# Designing an antibody Fv against a Bacteroidales acyltransferase

The target is an acyltransferase from Bacteroidales: MGKNTVINFGCYLDNRRGIYIGNNVGIAHNTKIYTLGHDLNDPKFSTKGAPVYIEDDVFIFSNALVMPGVTVGEGAIVLAGSVVTKNVEPWTIVGGNPAKKIRERNRDIDYKQVYRYWFAL

The starting Fv, numbered sequentially along each chain, is: VH: QVQLVQSGAEVKKPGASVKVSCKASGYTFTGYYINWVRQATGQGLEWMGWIKLNDGLTGYAQKFQGRVTMTRNTSISTAYMELSSLRSEDTAVYYCARDERVTDENKLDYWGQGTTVTVSS VL: QSVLTQPPSVSAAPGQKVTISCSGSSSNIGIFPVSWYQQLPGTAPKLLIYDNSKRASGIPDRFSGSKSGTSATLGITGLQTGDEADYYCGTLEAGVTLNVVFGGGTKLTVL

None of these antibodies has been made or assayed; both the structures and the effects on binding are predictions.

## CDR-L3 and CDR-H3

The first mutant has leucine in place of VL Val96 and valine in place of VL Leu98. Val96 only grazes target Leu79 and Ala80, while Leu98 rests against target Leu79, Ile93 and Arg103. The pair is predicted to impair binding, so the starting design remains the template for further mutations. No reliable complex emerges, although the shorter valine may fail to span the surface that leucine covers.

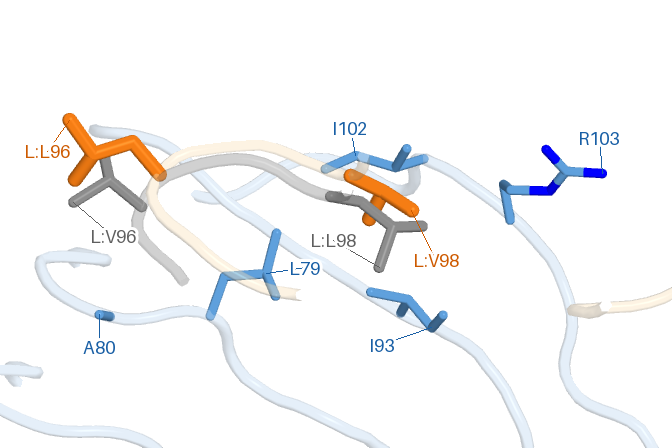
Leucine in place of VL Val96 and valine in place of VL Leu98 (old side chains gray, new orange), near target Leu79, Ala80, Ile93 and Arg103 (blue). Here and below, any dashes link polar atoms that lie close in one sampled model; the discussion ignores those that don't recur across predictions.

Next come asparagine in place of VH Asp104 and isoleucine in place of the lightly engaged VL Val96. Asp104 forms a salt bridge with target Arg105 and hydrogen bonds to the backbone of target Glu104 and Asn106. The result is a large predicted loss, with no dependable binding mode. Removing the negative charge is a plausible cause, but a larger residue at VL 96 also features in the previous mutant and may contribute.

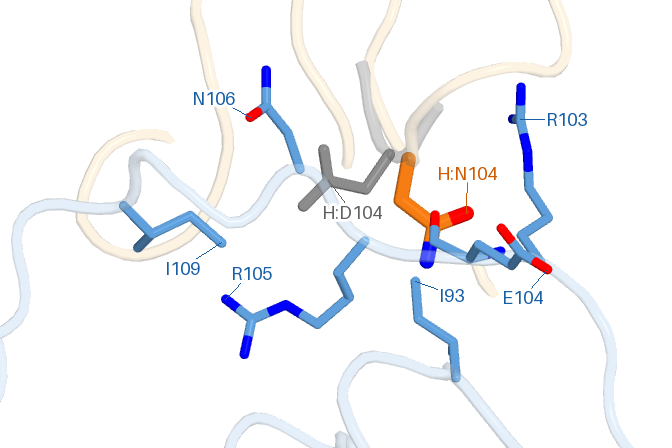
Asparagine in place of VH Asp104, overlaid on the template's pose near target Glu104, Arg105 and Asn106.

Phenylalanine in place of VH Arg101 alters a residue that just brushes target Arg103. This is predicted to be neutral, and the template is kept. The new residue makes only glancing contact with target Arg103 and Glu104, suggesting that this side chain contributes little.

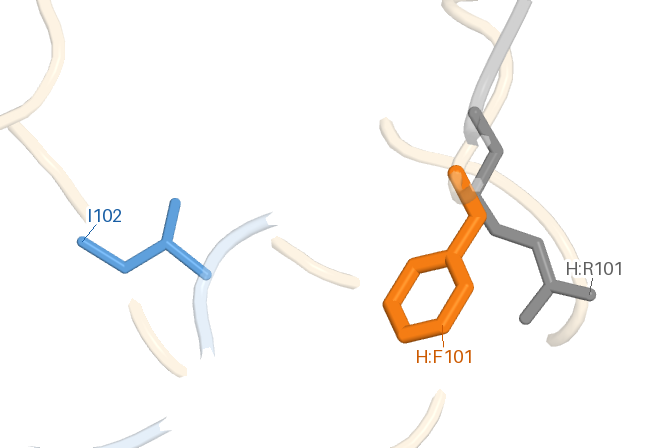
Phenylalanine in place of VH Arg101, with target Ile102.

Another single mutation puts threonine in place of VH Glu105, which lightly touches target Arg103 and Asn106. It is predicted to improve binding, and this mutant becomes the template. Threonine touches the same residues just as lightly, but contacts shift elsewhere. VH Asp104 gains a hydrogen bond to target Tyr111, VL Asp51 meets target Ile109, and VL Lys54 forms a salt bridge with target Asp108, while VL Ser26 loses its bond to target Tyr117. Shedding a long acidic side chain may let the Fv settle differently.

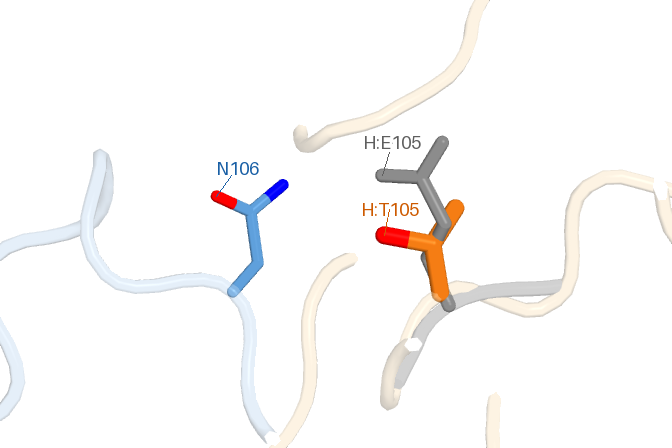
Threonine in place of VH Glu105, beside target Asn106.

The following mutant carries isoleucine in place of VH Thr103 and threonine in place of VL Ser27. Thr103 hydrogen-bonds through its backbone to target Arg103 and lies against target Asn106; Ser27 has no lasting contact. The combination is predicted to be deleterious and is dropped. Ile103 lacks the hydrogen bond, Thr27 only skims target Phe61, and VL Leu98 slips off target Leu79. A bulkier nonpolar residue may displace the CDR-H3 backbone, though neither mutation is tested alone.

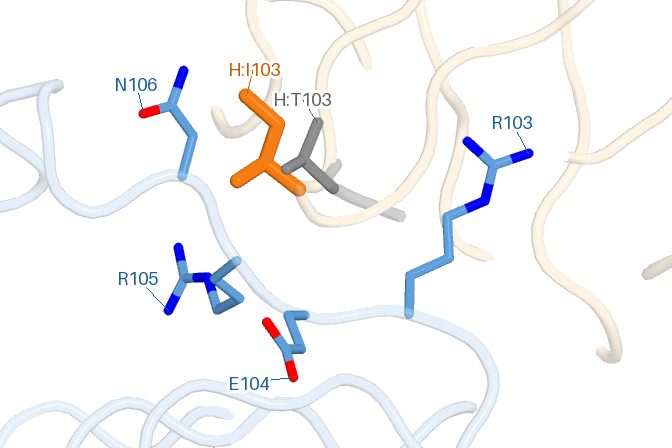
Isoleucine in place of VH Thr103, with target Arg103 through Asn106.

## CDR-L1 and the surrounding loops

Asparagine in place of VH Val102 is paired with leucine in place of VL Ile31. Val102 grazes target Arg103 and Glu104, and Ile31 sits against target Phe61 and Val114. A predicted gain follows, and both mutations enter the template. Leu31 keeps those partners and adds target Phe59 and Ile77, while Asn102 stays peripheral. VH Glu100 and VL Leu92 now engage target Arg103, although VL Leu98 leaves target Leu79. Leucine branches farther from the backbone than isoleucine and may fit this hydrophobic patch better, but the gain belongs to the pair.

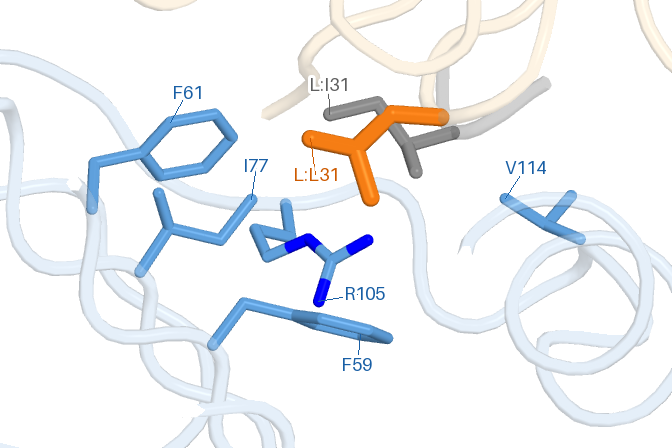
Leucine in place of VL Ile31, among target Phe59, Phe61, Ile77 and Val114.

A triple mutant has alanine in place of VH Tyr33, valine in place of VL Phe32 and tryptophan in place of VL Gly95. Tyr33 bonds to the backbone of target Ile102 and leans on target Arg103, Phe32 covers target Ile77 and Ile93, and Gly95 shares a backbone hydrogen bond with target Ala80. These changes are predicted to impair binding severely, and the Fv can no longer be placed reliably. Removing two aromatic rings could leave gaps, while tryptophan could crowd a spot where the backbones meet.

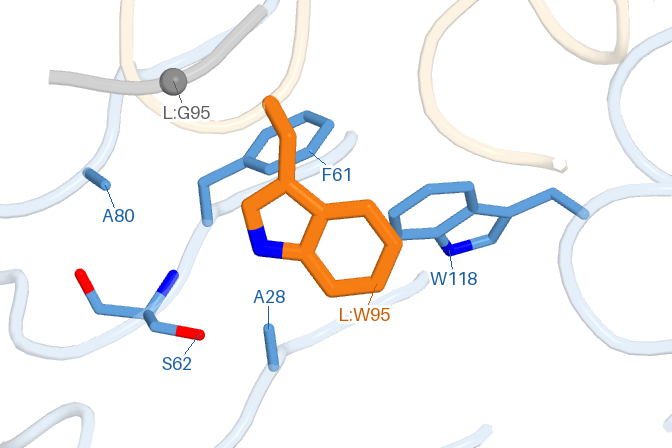
Tryptophan in place of VL Gly95, superimposed on the template's pose near target Phe61, Ser62, Ala80 and Trp118.

Next are aspartate in place of VH Asn54, leucine in place of VH Thr105 and glutamine in place of VL Pro33. Asn54 has no stable partner, Thr105 hydrogen-bonds to target Asn106, and Pro33 contacts target Ile109. Predicted binding is essentially unchanged, and the template stays. Asp54 remains unengaged, Leu105 and Gln33 make only faint contacts, and VL Leu31 loses target Ile77. The lost contacts appear dispensable here.

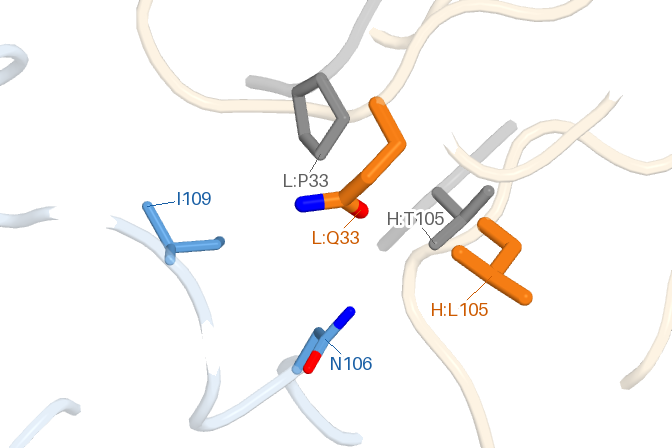
Glutamine in place of VL Pro33 and leucine in place of VH Thr105, with target Asn106 and Ile109.

Tryptophan in place of VL Ser27 and isoleucine in place of VL Ala94 both add bulk near target Phe61, which Ser27 brushes and Ala94 rests against. The outcome is a predicted loss. Both new residues contact Phe61, with Trp27 also reaching target Leu121 and Ile94 target Leu79. However, VL Leu31 loses target Phe59 and Phe61, and VH Asp104 loses its salt bridge. The larger side chains seem to make their contacts at the expense of better ones.

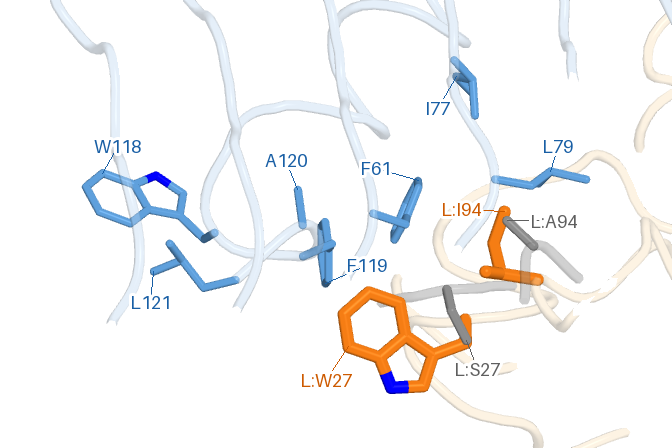
Tryptophan in place of VL Ser27 and isoleucine in place of VL Ala94, around target Phe61, Leu79 and Leu121.

## The loops facing target Arg103 to Asn106

Three VH mutations come together: aspartate in place of Glu100, proline in place of Arg101 and glutamate in place of Lys107. The Glu100 backbone bonds to target Arg103, Arg101 skims target Arg103 and Glu104, and Lys107 makes no persistent contact. The set is predicted to be neutral and is not retained. Asp100 keeps the backbone bond, Pro101 adds one to target Glu104, and Glu107 stays unengaged. The added bond may offset the loss of the VH Asp104 salt bridge and of VH Tyr33 packing against target Arg103.

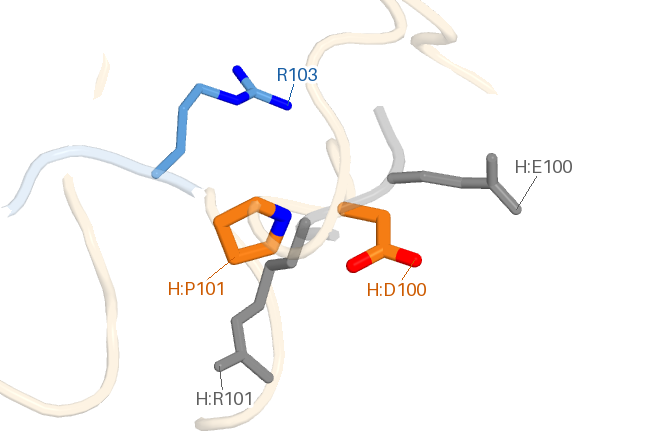
Aspartate in place of VH Glu100 and proline in place of VH Arg101, beside target Arg103.

Leucine in place of VH Thr105 returns, now with threonine in place of VL Val96. In the template, Thr105 bonds to target Asn106 and Val96 grazes target Leu79 and Ala80. No appreciable change in binding is predicted, so neither is kept. Leu105 trades the hydrogen bond for packing against Asn106, Thr96 sits much as valine does, and VL Pro33 loses target Ile109. VH 105 apparently does not require a hydroxyl.

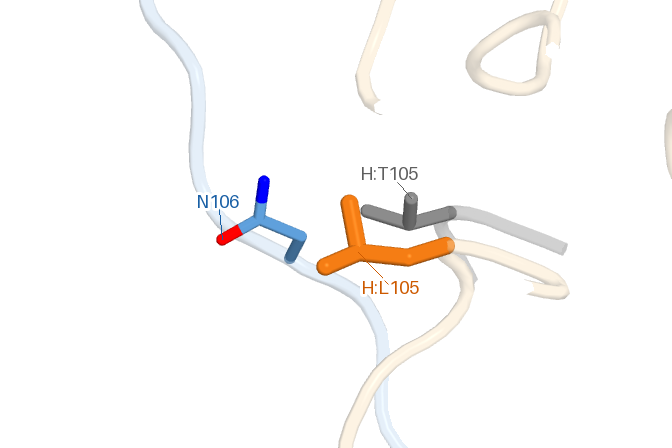
Leucine in place of VH Thr105, next to target Asn106.

The next mutant has tyrosine in place of VL Gly30, which scarcely reaches target Val114, and tryptophan in place of VL Leu92, which lies against target Arg103. It is predicted to be neutral and leaves the template as it is. Tyr30 contacts target Phe59 and Tyr111 and bonds to the backbone of Val114, Trp92 adds target Ile93, and VL Ser27 closes on target Phe61. Meanwhile VH Glu100, Thr103 and Asp104 lose backbone hydrogen bonds, so extra VL packing may be cancelled by a poorer CDR-H3 fit.

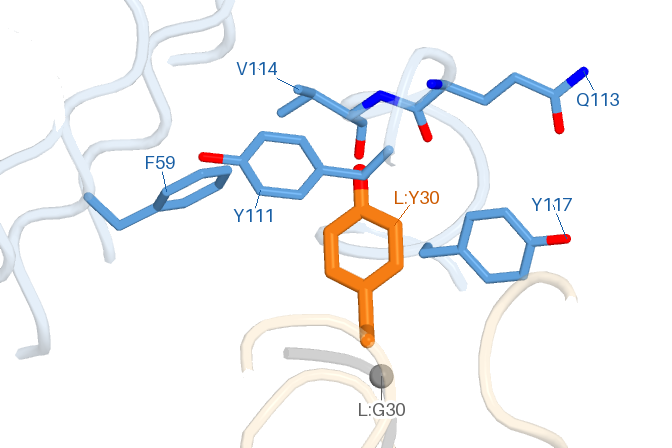
Tyrosine in place of VL Gly30, with target Phe59, Tyr111 and Val114.

Valine in place of VH Thr103, lysine in place of VH Asp104 and valine in place of VL Gly95 alter residues whose backbones bond to target Arg103, Glu104 and Ala80, respectively. Asp104 also pairs with target Arg105. This mutant is predicted to be strongly deleterious and yields no trustworthy complex. Lysine may repel Arg105, and valine may not fit where glycine does, but their effects cannot be separated.

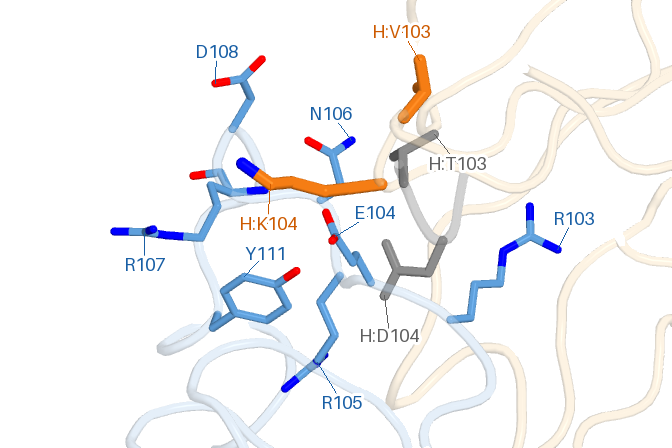
Valine in place of VH Thr103 and lysine in place of VH Asp104, overlaid on the template's pose near target Arg103, Arg105 and Tyr111.

## CDR-H1 and CDR-H3

Leucine in place of VH Tyr33 is combined with serine in place of VH Thr105 and isoleucine in place of VL Ser27. Tyr33 engages target Ile102 and Arg103, Thr105 bonds to target Asn106, and Ser27 brushes target Phe61. The trio is predicted to be beneficial and is carried into the template. Leu33 and Ser105 make only light contacts, while Ile27 nestles against Phe61. VH Lys52 and Leu57 now reach target Ile102 and Lys100, respectively, and VH Arg101 gains a backbone bond to target Glu104. Better hydrophobic packing and a closer VH approach could both contribute.

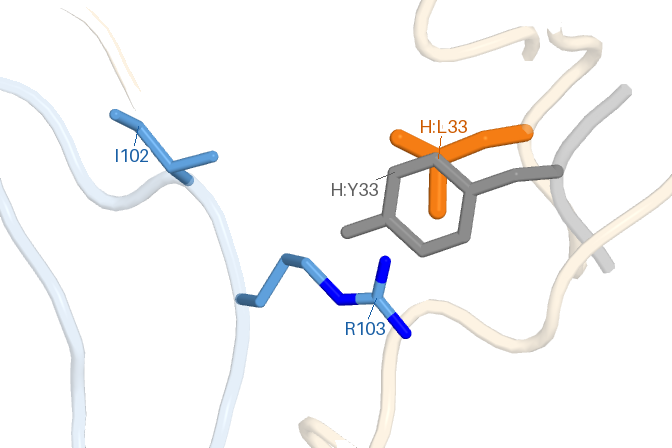
Leucine in place of VH Tyr33, near target Ile102 and Arg103.

Glutamine in place of VH Thr103 comes with serine in place of VH Asp104. Thr103 bonds to target Arg103, and Asp104 engages target Glu104, Arg105, Asn106 and Tyr111. The pair brings a predicted loss. Gln103 preserves its backbone bond, and Ser104 still touches Arg105 and bonds to Asn106. Gone are the salt bridge, the bonds from VH 104 to Glu104 and Tyr111, and the VL Pro33 contact with target Ile109. A short neutral side chain probably cannot sustain the network that aspartate supports.

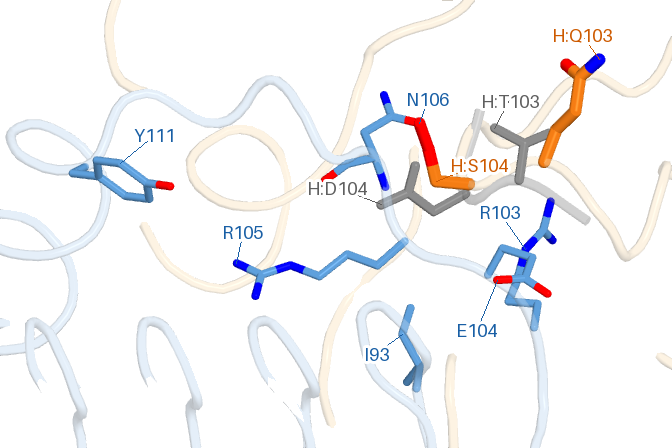
Glutamine in place of VH Thr103 and serine in place of VH Asp104, with target Arg103 through Asn106 and Tyr111.

Phenylalanine in place of VH Leu33 accompanies aspartate in place of VH Glu100. Leu33 grazes target Arg103, to which the Glu100 backbone bonds. Predicted binding stays about level, and the template stands. Phe33 lies against target Ile102 and Arg103, Asp100 keeps its bond, and the VL Leu31 backbone gains one to target Arg105. VH Lys52 and Leu57 lose their packing, so the ring may simply exchange one set of contacts for another.

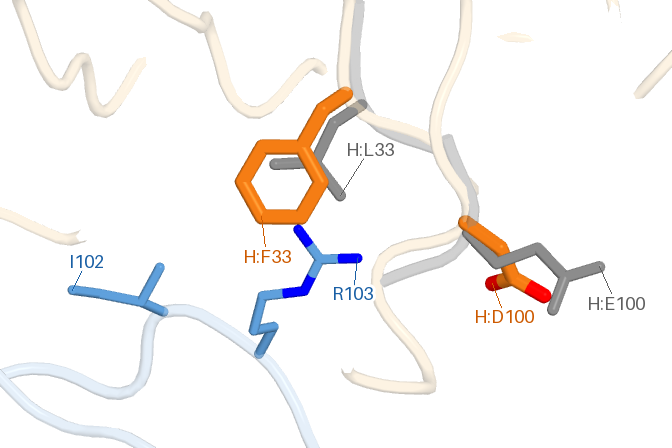
Phenylalanine in place of VH Leu33 and aspartate in place of VH Glu100, beside target Ile102 and Arg103.

## The whole interface

The best design carries VH Leu33, Asn102 and Ser105 with VL Ile27 and Leu31. It shows a large predicted gain over the start, and its interface is modelled with confidence.

Its sequence is: VH: QVQLVQSGAEVKKPGASVKVSCKASGYTFTGYLINWVRQATGQGLEWMGWIKLNDGLTGYAQKFQGRVTMTRNTSISTAYMELSSLRSEDTAVYYCARDERNTDSNKLDYWGQGTTVTVSS VL: QSVLTQPPSVSAAPGQKVTISCSGSSINIGLFPVSWYQQLPGTAPKLLIYDNSKRASGIPDRFSGSKSGTSATLGITGLQTGDEADYYCGTLEAGVTLNVVFGGGTKLTVL

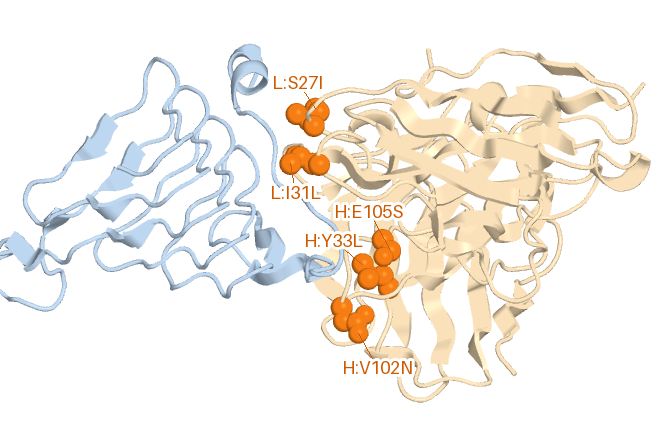
The final complex, with the target pale blue, the Fv pale orange and the side chains that differ from the start as orange spheres.

The predictions favor a binder that combines polar contacts along target Arg103 to Asn106 with close hydrophobic packing. On the polar side, VH Asp99 pairs with target Arg103, VH Asp104 pairs with target Arg105, and the CDR-H3 backbone supplies hydrogen bonds. Individual bonds can be traded, but every mutant replacing Asp104 fares worse, always alongside other mutations. Threonine is the safest choice at VH 103, and an uncharged residue is preferred to glutamate at VH 105. VH 101 tolerates very different side chains, and VH 33 accepts leucine or an aromatic ring.

On the hydrophobic side, the favored designs put leucine at VL 31 and isoleucine at VL 27 against the patch formed by target Phe59 and Phe61. They keep VL Phe32 on target Ile77 and Ile93, VL Leu98 on Ile93, and VH Trp50 on target Ile102, with VL Gly95 close to the backbone of target Ala80.

Although the evidence comes from combined mutations, the predictions argue against removing or reversing the charge at VH 104, enlarging VL 95 or 96, shrinking VL 32 or 98, and placing bulky residues at VL 27 and 94 together. Added contacts are no guarantee of a predicted gain when they displace existing ones.